Q: The target is an alpha/beta hydrolase from Mycobacteriaceae.

Its sequence, which may be one domain of the protein, is: DPWCRYLAANAGVTVINPDYVLAPRHRFPAAVHQIYDVVCWAAGPGRDWDGTRLCVGGQSAGGNLSTAAARLALENGGPDIALQVLHYAPLDLVTPSRDKPSTLGRRAIMKPWMSEVFDTAYIPEWARRRDRLASPAWGDNADGIAGIAPALVVTAEHDRLRDESRRYAGKLGAVGALVEYHEVAGVDHGYNIMSDAGDITRRTYARIAEHVVRATGG

The starting nanobody is: QVQLVESGGGLVQPGGSLRLSCAASGFKISDYDMSWVRQAPGEGFEWVSSISYIGRTHDGDSAKGRFTTSRDDAKNTLYLQMSNLQPEDTGVYYCATLDFLFMLPQFDSWGQGTQVTVSS

A model of the two together, with the target as the first chain:
């Protein structure tokens, strides 16, 4: 993942990015527990890094897994996570895709059917989509997040998933866990990977790196 | 070697039915999420339907109520049963393995396609 490489080279810190852990066949809830196990492993003794200064973060589905791991850490009394980085993450798998408009309408890169197909692949059982580890922004699922790891929430202005991230950022703010909500103007889902956004991507990576360094004491 | 071979297309009158097959080799179809995708003459690709690895299906707007996707794990074959076909259903139909990049579908392995033509 390019932004993880950027952070490792420029910030000198350890970032756990679920995008490298997931295989396509790892589904809810096994994927969540796998990521949490990696977090616990990374926080353990005998590593080449400081396990007390871990960040967890990801893009899109990886961001969903990152915040689910942070939720498990809170609930289990697990390792301290210095920062969670949620980059255009899906945070509400319950609300139908047709109710998640984009300012680009039909030109949006994420069509309603795409999210429907992904949600079915990730969580085939409809009732499980209401789980707090799948849909933290839905309903009252965030009621138990006081004490959760500090969060940087980054969204794309035209992304169908922007509004659920804004909702969750608000809930994070209400418990003092929101470090920053940053909306990247003029871009859509996946802007930093699927298009040559150049300067926008570089500035966003630099902003994320700045927060990671601050959160880890460096 | 991963291979997908579609068959069952043909010429049919409006209102007719066809059953498309997609024979897979080199992998177990039940280990993957699979999709049917079509391309009308002069148009881009349109997603038709998907079936998850556990057998749950999801249909696109054009397929709802008329097409049924199913899978025979013993024959390693994916099916699309199409009914009440109309001229706008004309096109080449492909099956594909379905993966995701940042929640966006990626159709990784494709068959050669099978032509469906609906005309009077």
């Amino acid at each position: 993942d390019p932004w993880c490489r950027y952070l490792a080279a420029n910030a000198g810190v350890t970032v756990i990015n679920p995008d490298y852990v997931l295989a396509p066949r790892h589904r809810f809830p096994a994927a969540v527990h796998q990521i949490y196990d990696v977090v616990c492993w990374a926080a353990g003794p005998g590593r080449d890094w400081d396990g007390t200064r871990l960040c967890v973060g990801g893009q899109s589905a990886g961001g969903n897994l990152s915040t689910a791991a942070a939720r498990l850490a809170l609930e289990n009394g697990g390792p301290d996570i210095a920062l969670q980085v949620l980059h255009y993450a899906p945070l509400d798998l319950v609300t139908p895709s047709r109710d998640k408009p984009s300012t680009l309408g039909r030109r949006a890169i994420m069509k309603p059917w795409m999210s429907e197909v992904f949600d079915t692949a990730y969580i085939p059982e409809w009732a499980r989509r209401r789980d707090r580890l799948a849909s933290p922004a839905w309903g009252d699922n965030a009621d138990g997040i006081a004490g959760i790891a500090p969060a940087l929430v980054v969204t794309a202005e035209h992304d169908r998933l922007r509004d659920e991230s804004r909702r969750y950022a608000g809930k994070l703010g209400a418990v003092g866990a929101l470090v920053e909500y940053h909306e990247v103007a003029g871009v859509d889902h996946g802007y930093n990977i699927m298009s040559d956004a150049g300067d926008i991507t570089r500035r966003t990576y630099a902003r994320i790196a700045e927060h990671v360094v601050r959160a880890t004491g460096g | 070697q991963v291979q997908l071979v579609e068959s069952g297309g043909g010429l049919v009158q409006p209102g007719g039915s066809l059953r498309l097959s997609c024979a897979a080799s080199g992998f177990k179809i039940s280990d993957y999420d699979m999709s049917w995708v079509r391309q009308a003459p002069g148009e881009g690709f349109e997603w038709v339907s998907s079936i998850s690895y556990i057998g749950r299906t999801h249909d696109g707007d054009s397929a709802k109520g008329r097409f049924t996707t199913s899978r025979d794990d013993a024959k390693n074959t994916l099916y699309l049963q199409m009914s009440n076909l109309q001229p706008e259903d004309t096109g080449v139909y492909y099956c594909a393995t379905l993966d995701f990049l940042f929640m966006l579908p990626q159709f990784d392995s494709w068959g050669q396609g099978t032509q469906v033509t609906v005309s009077s």

A: Every structure and every effect on binding described here is predicted by computation rather than measured.

Q: Numbering each chain sequentially, what happens with the mutation Asp99 to Met in the nanobody's CDR3?

A: Predicted binding is much weaker. Asp99 has no steady contact with the target, yet with Met there the complex can no longer be modelled reliably. Contacts do not explain this, though Asp99 may help CDR3 hold its shape. The starting design remains the parent sequence.

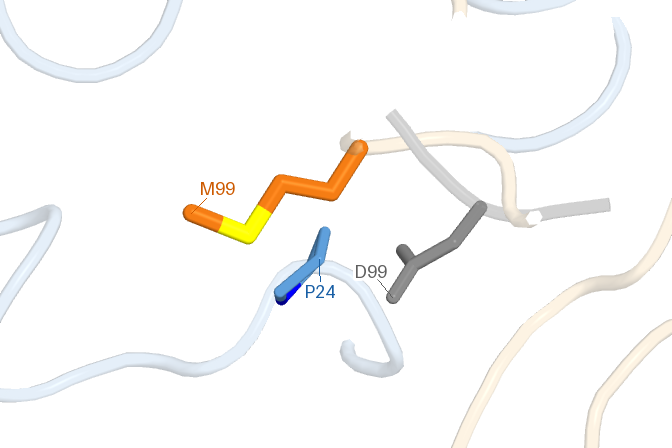
Asp99 to Met near the target's Pro24, with the old side chain in gray, the new one in orange and target residues in blue. In every panel, a dashed line is a polar contact in that particular model; the text goes by what most predictions agree on, which may be fewer bonds.

Q: What about Phe102 to Val, in the same loop?

A: Predicted affinity is lower, so Phe stays. Its ring lies against the target's Gln59, Ser60, Ile193 and Met194, while its backbone hydrogen-bonds to Ser60 and His189. With Val, the nanobody's placement is uncertain. A short, branched side chain probably cannot fill the ring's space, and may also unsettle those backbone bonds.

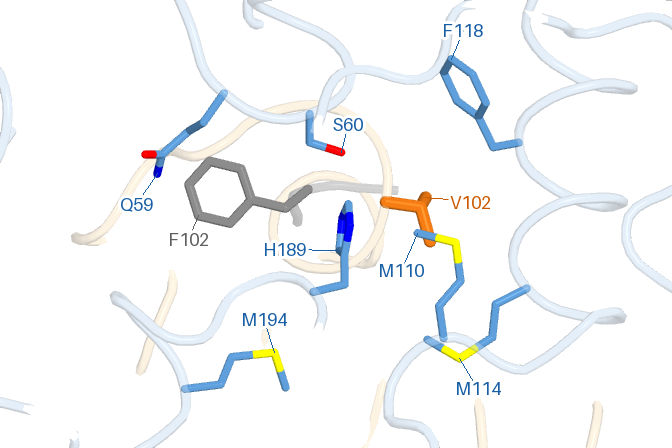
Phe102 to Val, with target residues including Gln59, Ser60, His189 and Met194.

Q: How does Phe100 to Ile fare, also in CDR3?

A: This design has far lower predicted affinity and is set aside. Phe100 rests on Val117, Phe118 and Ala121, a nonpolar helical surface of the target, whereas the Ile design has no dependable binding position. Since Ile is hydrophobic too, the size and flat shape of the ring seem to matter.

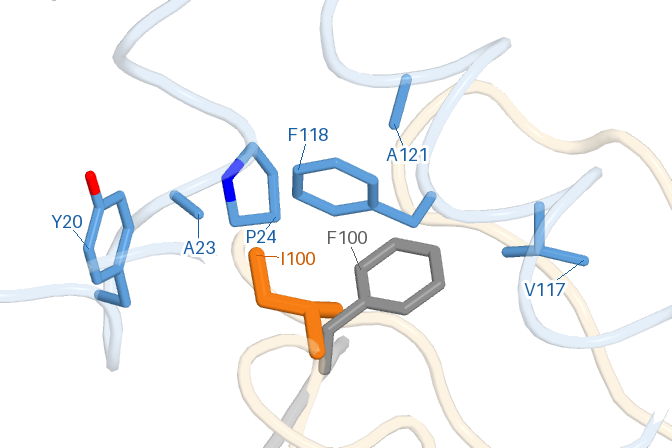
Phe100 to Ile, with target residues including Pro24, Val117, Phe118 and Ala121.

Q: And His58 to Val, in CDR2?

A: Predicted binding is stronger. His58 touches only the target's Glu116, while Val keeps that contact and adds Val117 and Thr120 on the same helix. The nanobody's Ser52 also comes to meet Thr120. A compact nonpolar side chain likely sits more snugly against the methyl groups here than the polar imidazole does. The parent sequence now carries Val58.

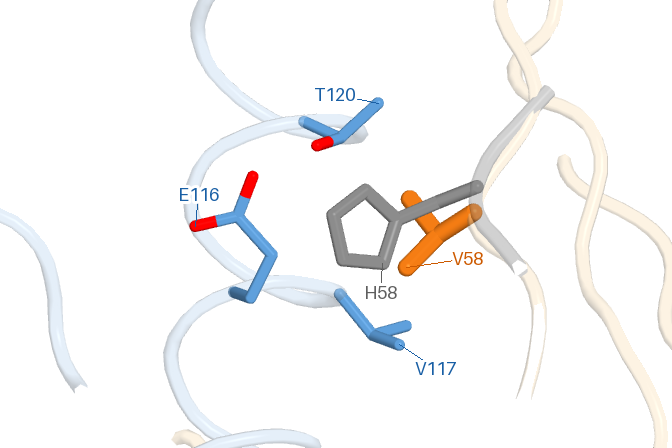
His58 to Val beside the target's Glu116, Val117 and Thr120.

Q: What does Ser50 to Asn do in CDR2?

A: It gives weaker predicted binding than the parent sequence, which keeps Ser. Ser50 only grazes the target's Val117, and Asn makes fuller contact with it. However, the nanobody's Leu98 loses Val117 and its Ser52 loses Thr120. The larger, polar amide may crowd a nonpolar spot at its neighbors' expense.

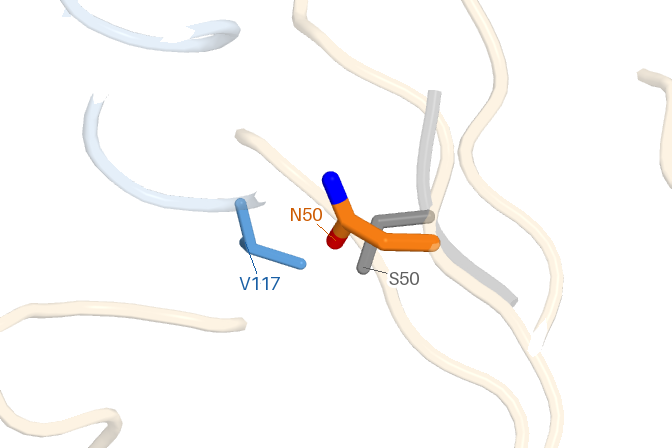
Ser50 to Asn next to the target's Val117.

Q: How does CDR1 respond to Asp33 to Ile?

A: Predicted affinity is higher, and Ile33 joins the parent sequence. Asp33 forms a salt bridge with the target's Arg27 and touches Ala121. Ile gives up the bridge but lies against both Val117 and Ala121.

Other nanobody contacts shift as well. Ser52 and Tyr53 gain Ala121, and Leu101 gains Ile193, while Ser52 leaves Thr120 and Tyr53 leaves Arg27 and Pro124. Covering the nonpolar helix appears to be worth more than the salt bridge, perhaps because a charged group pays to shed its water at an interface.

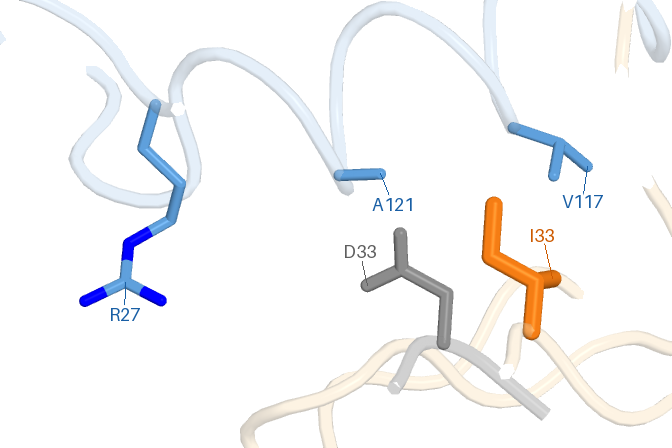
Asp33 to Ile with the target's Arg27, Val117 and Ala121.

Q: Back in CDR3, what comes of Leu104 to Ile?

A: Predicted binding is about the same. Leu104 touches Met110 and His189 in the target's loops, and Ile adds Ile109 and Met194. The nanobody's Tyr53 also gains contact with Leu22 and hydrogen bonds to the backbone of Leu22 and Ala23. These additions bring no clear benefit, which suggests that either isomer covers the site adequately. Leu is retained.

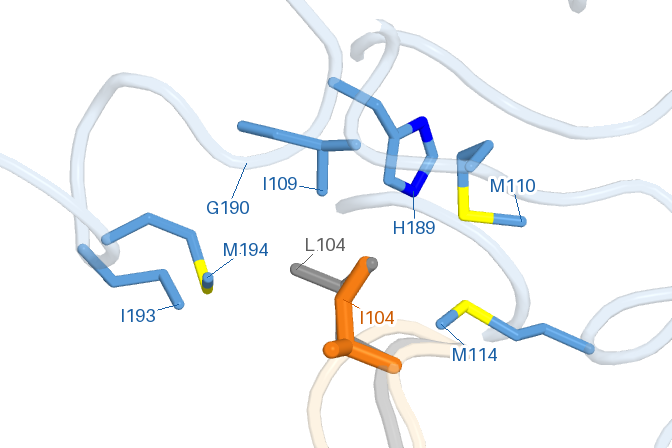
Leu104 to Ile among target residues including Ile109, Met110, His189 and Met194.

Q: What is the effect of Phe107 to Tyr, further along CDR3?

A: Predicted affinity is much lower, so the mutation is dropped. Phe107 sits against the target's Trp113, but Tyr makes only glancing contact with it. The sole chemical difference is a hydroxyl, which may lack room or a hydrogen-bonding partner and so displace the ring.

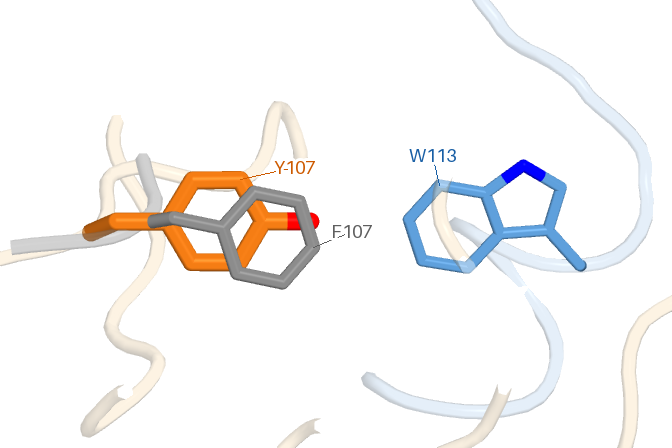
Phe107 to Tyr beside the target's Trp113.

Q: What about Leu101 to Phe, in the middle of that loop?

A: There is no real change in predicted affinity. Both side chains lean on the target's Ile193. Elsewhere, the nanobody's Tyr53 picks up contacts with Leu22 and Ala23, including a hydrogen bond to the Leu22 backbone, without evident gain. Position 101 seems to accept either hydrophobic shape, and the parent sequence keeps Leu.

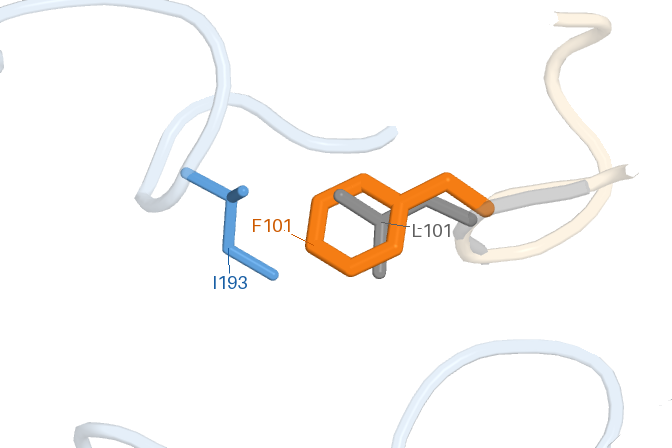
Leu101 to Phe next to the target's Ile193.

Q: How does Phe100 to Met compare with the parent sequence?

A: Its predicted binding is weaker, and Phe stays. The ring here touches the target's Val117 and Phe118, while Met keeps Phe118 but trades Val117 for Met114. The nanobody's Leu101 loses Ile193, and its Met103 gains Met110 but loses Ser60 and Ala61. Taken with the Ile design, this suggests that the aromatic ring both covers the helix and braces its CDR3 neighbors in a way neither replacement matches.

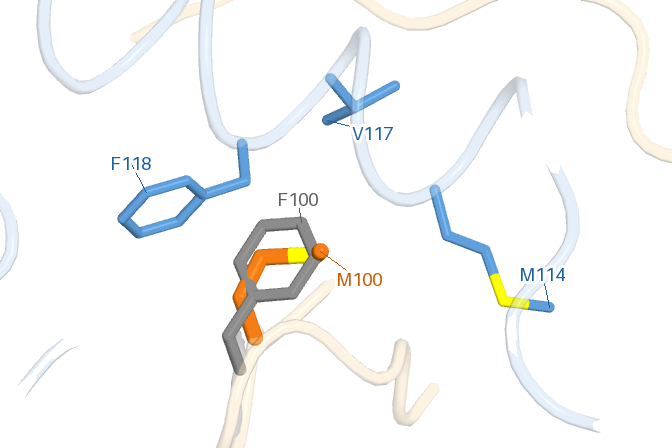
Phe100 to Met with the target's Met114, Val117 and Phe118.

Q: What happens with Pro105 to Gln, also in CDR3?

A: Far weaker binding is predicted, and Gln is not kept. Pro105 nestles against the target's helical Trp113 and Met114, but the Gln design cannot be placed on the target with any certainty. A long side chain ending in a polar amide is probably a poor match for these nonpolar partners.

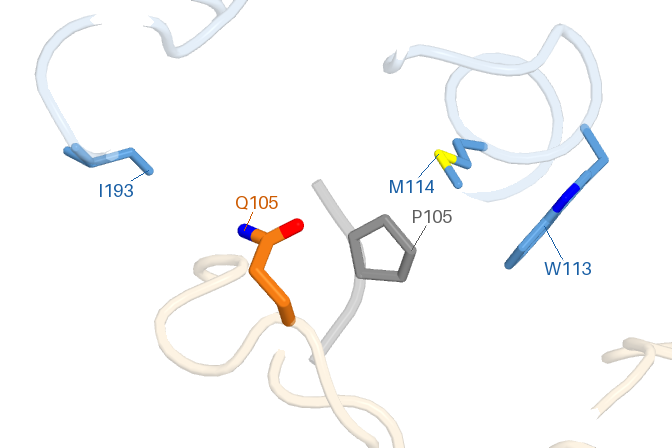
Pro105 to Gln, with the variant laid onto the earlier design's pose, near the target's Trp113, Met114 and Ile193.

Q: And Pro105 to Val?

A: This one has higher predicted affinity, and Val105 enters the parent sequence. Val touches the target's Trp113 and Met114 just as Pro does, and the nanobody's Leu98 gains contact with Val117. Proline's rigid ring is therefore not required. Val remains small and nonpolar, and may let the loop settle more closely on the helix.

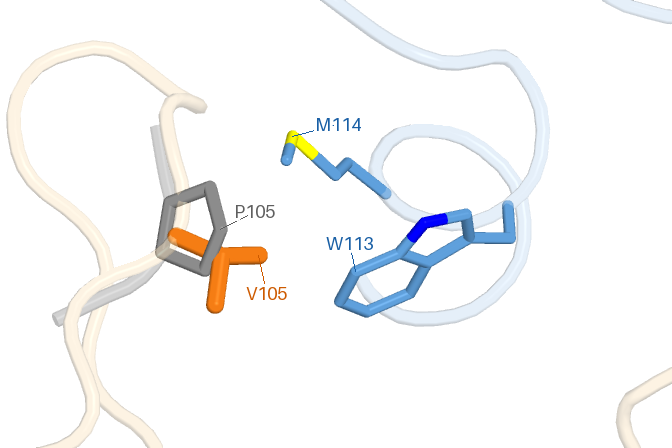
Pro105 to Val beside the target's Trp113 and Met114.

Q: In CDR2, what does Ser52 to Val do?

A: Predicted binding is essentially unchanged. Ser52 touches the target's Ala121, and Val reaches Thr120 as well, as does the nanobody's Arg56. The position seems to tolerate a small side chain whether polar or not, with little to gain from the extra contact. Ser stays.

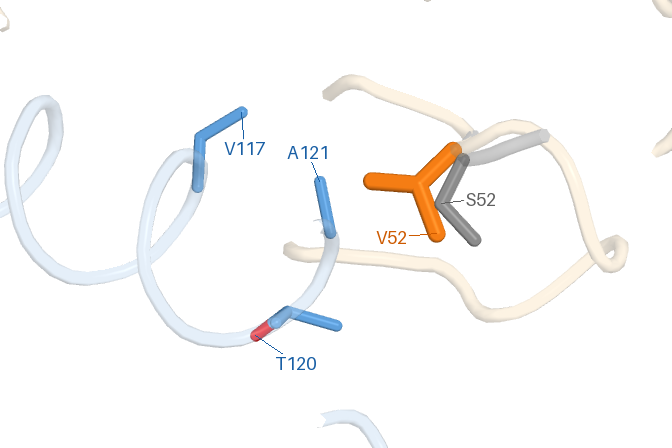
Ser52 to Val with the target's Val117, Thr120 and Ala121.

Q: How does Val105 to Thr fare in CDR3?

A: Predicted affinity is far lower, so Val remains. Val105 lies against the target's Trp113 and Met114, whereas the Thr design yields no trustworthy model of the complex. Thr has nearly the shape of Val, with a hydroxyl replacing a methyl, so polarity is the likely cause. That fits the whole series here, with Pro and Val suiting the site and Gln and Thr not.

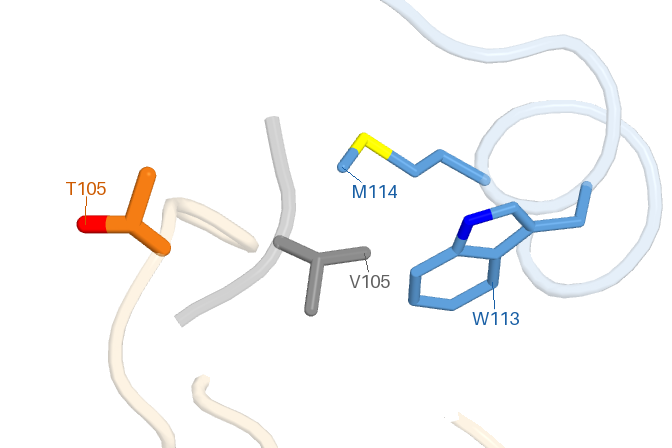
Val105 to Thr, with the variant laid onto the earlier design's pose, beside the target's Trp113 and Met114.

Q: What about Met103 to Ile, in the same loop?

A: The design has much weaker predicted binding and is not carried forward. Met103 reaches the target's Ser60, Ala61, Pro90 and Phe118, while with Ile the binding position becomes uncertain. Met's slender, flexible chain can plausibly thread between these residues, where Ile is shorter and branches close to the backbone.

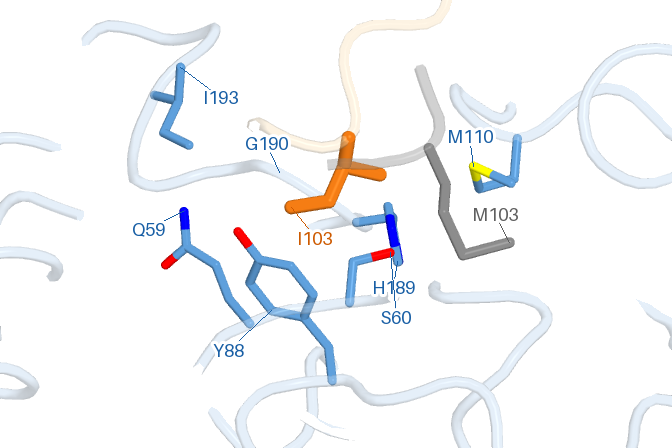
Met103 to Ile among target residues including Gln59, Ser60, Tyr88 and His189.

Q: Which design comes out best overall?

A: The one combining Asp33 to Ile, His58 to Val and Pro105 to Val. Its predicted binding is much stronger than that of the starting nanobody, and its interface is modelled with confidence.

Its sequence is: QVQLVESGGGLVQPGGSLRLSCAASGFKISDYIMSWVRQAPGEGFEWVSSISYIGRTVDGDSAKGRFTTSRDDAKNTLYLQMSNLQPEDTGVYYCATLDFLFMLVQFDSWGQGTQVTVSS

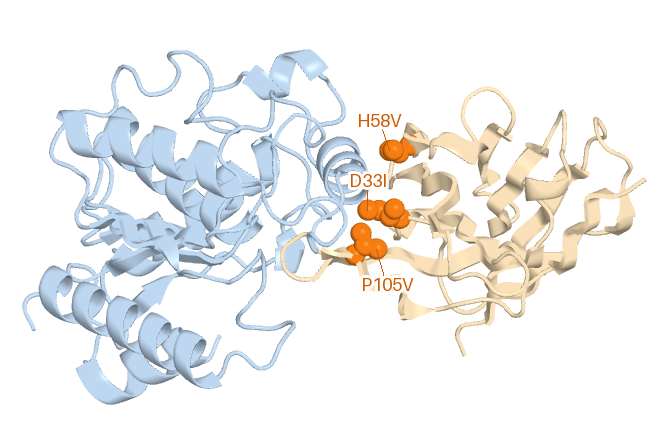
The whole final complex, with the target in pale blue, the nanobody in pale orange and the side chains that differ from the start as orange spheres.

Q: What does this target want from a binder?

A: The predictions favor close, nonpolar coverage of the target's helical surface from Trp113 to Ala121. On the nanobody, that means compact hydrophobic side chains at Ile33, Val58 and Val105, and Phe rings at positions 100 and 107. Leu98 and the framework's Trp47 share this surface, while Ile54 and Arg56 meet the target's Pro124 beyond it.

Around the target's Ser60 and His189, they favor the nanobody's Phe102, with its ring and backbone hydrogen bonds, and the unbranched Met103. Positions 101 and 104 each accept another hydrophobic residue, and position 52 takes Ser or Val.

They disfavor polar side chains at 105, a hydroxyl on the ring at 107, the bulkier Asn at 50, and swapping Phe100, Phe102 or Met103 for shorter, branched residues. Met is also a poor substitute at 100, and Asp99 is best kept despite having no steady target contact. Neither a salt bridge nor extra contacts guarantee higher predicted affinity, which seems to depend more on matching the shape and polarity of each site.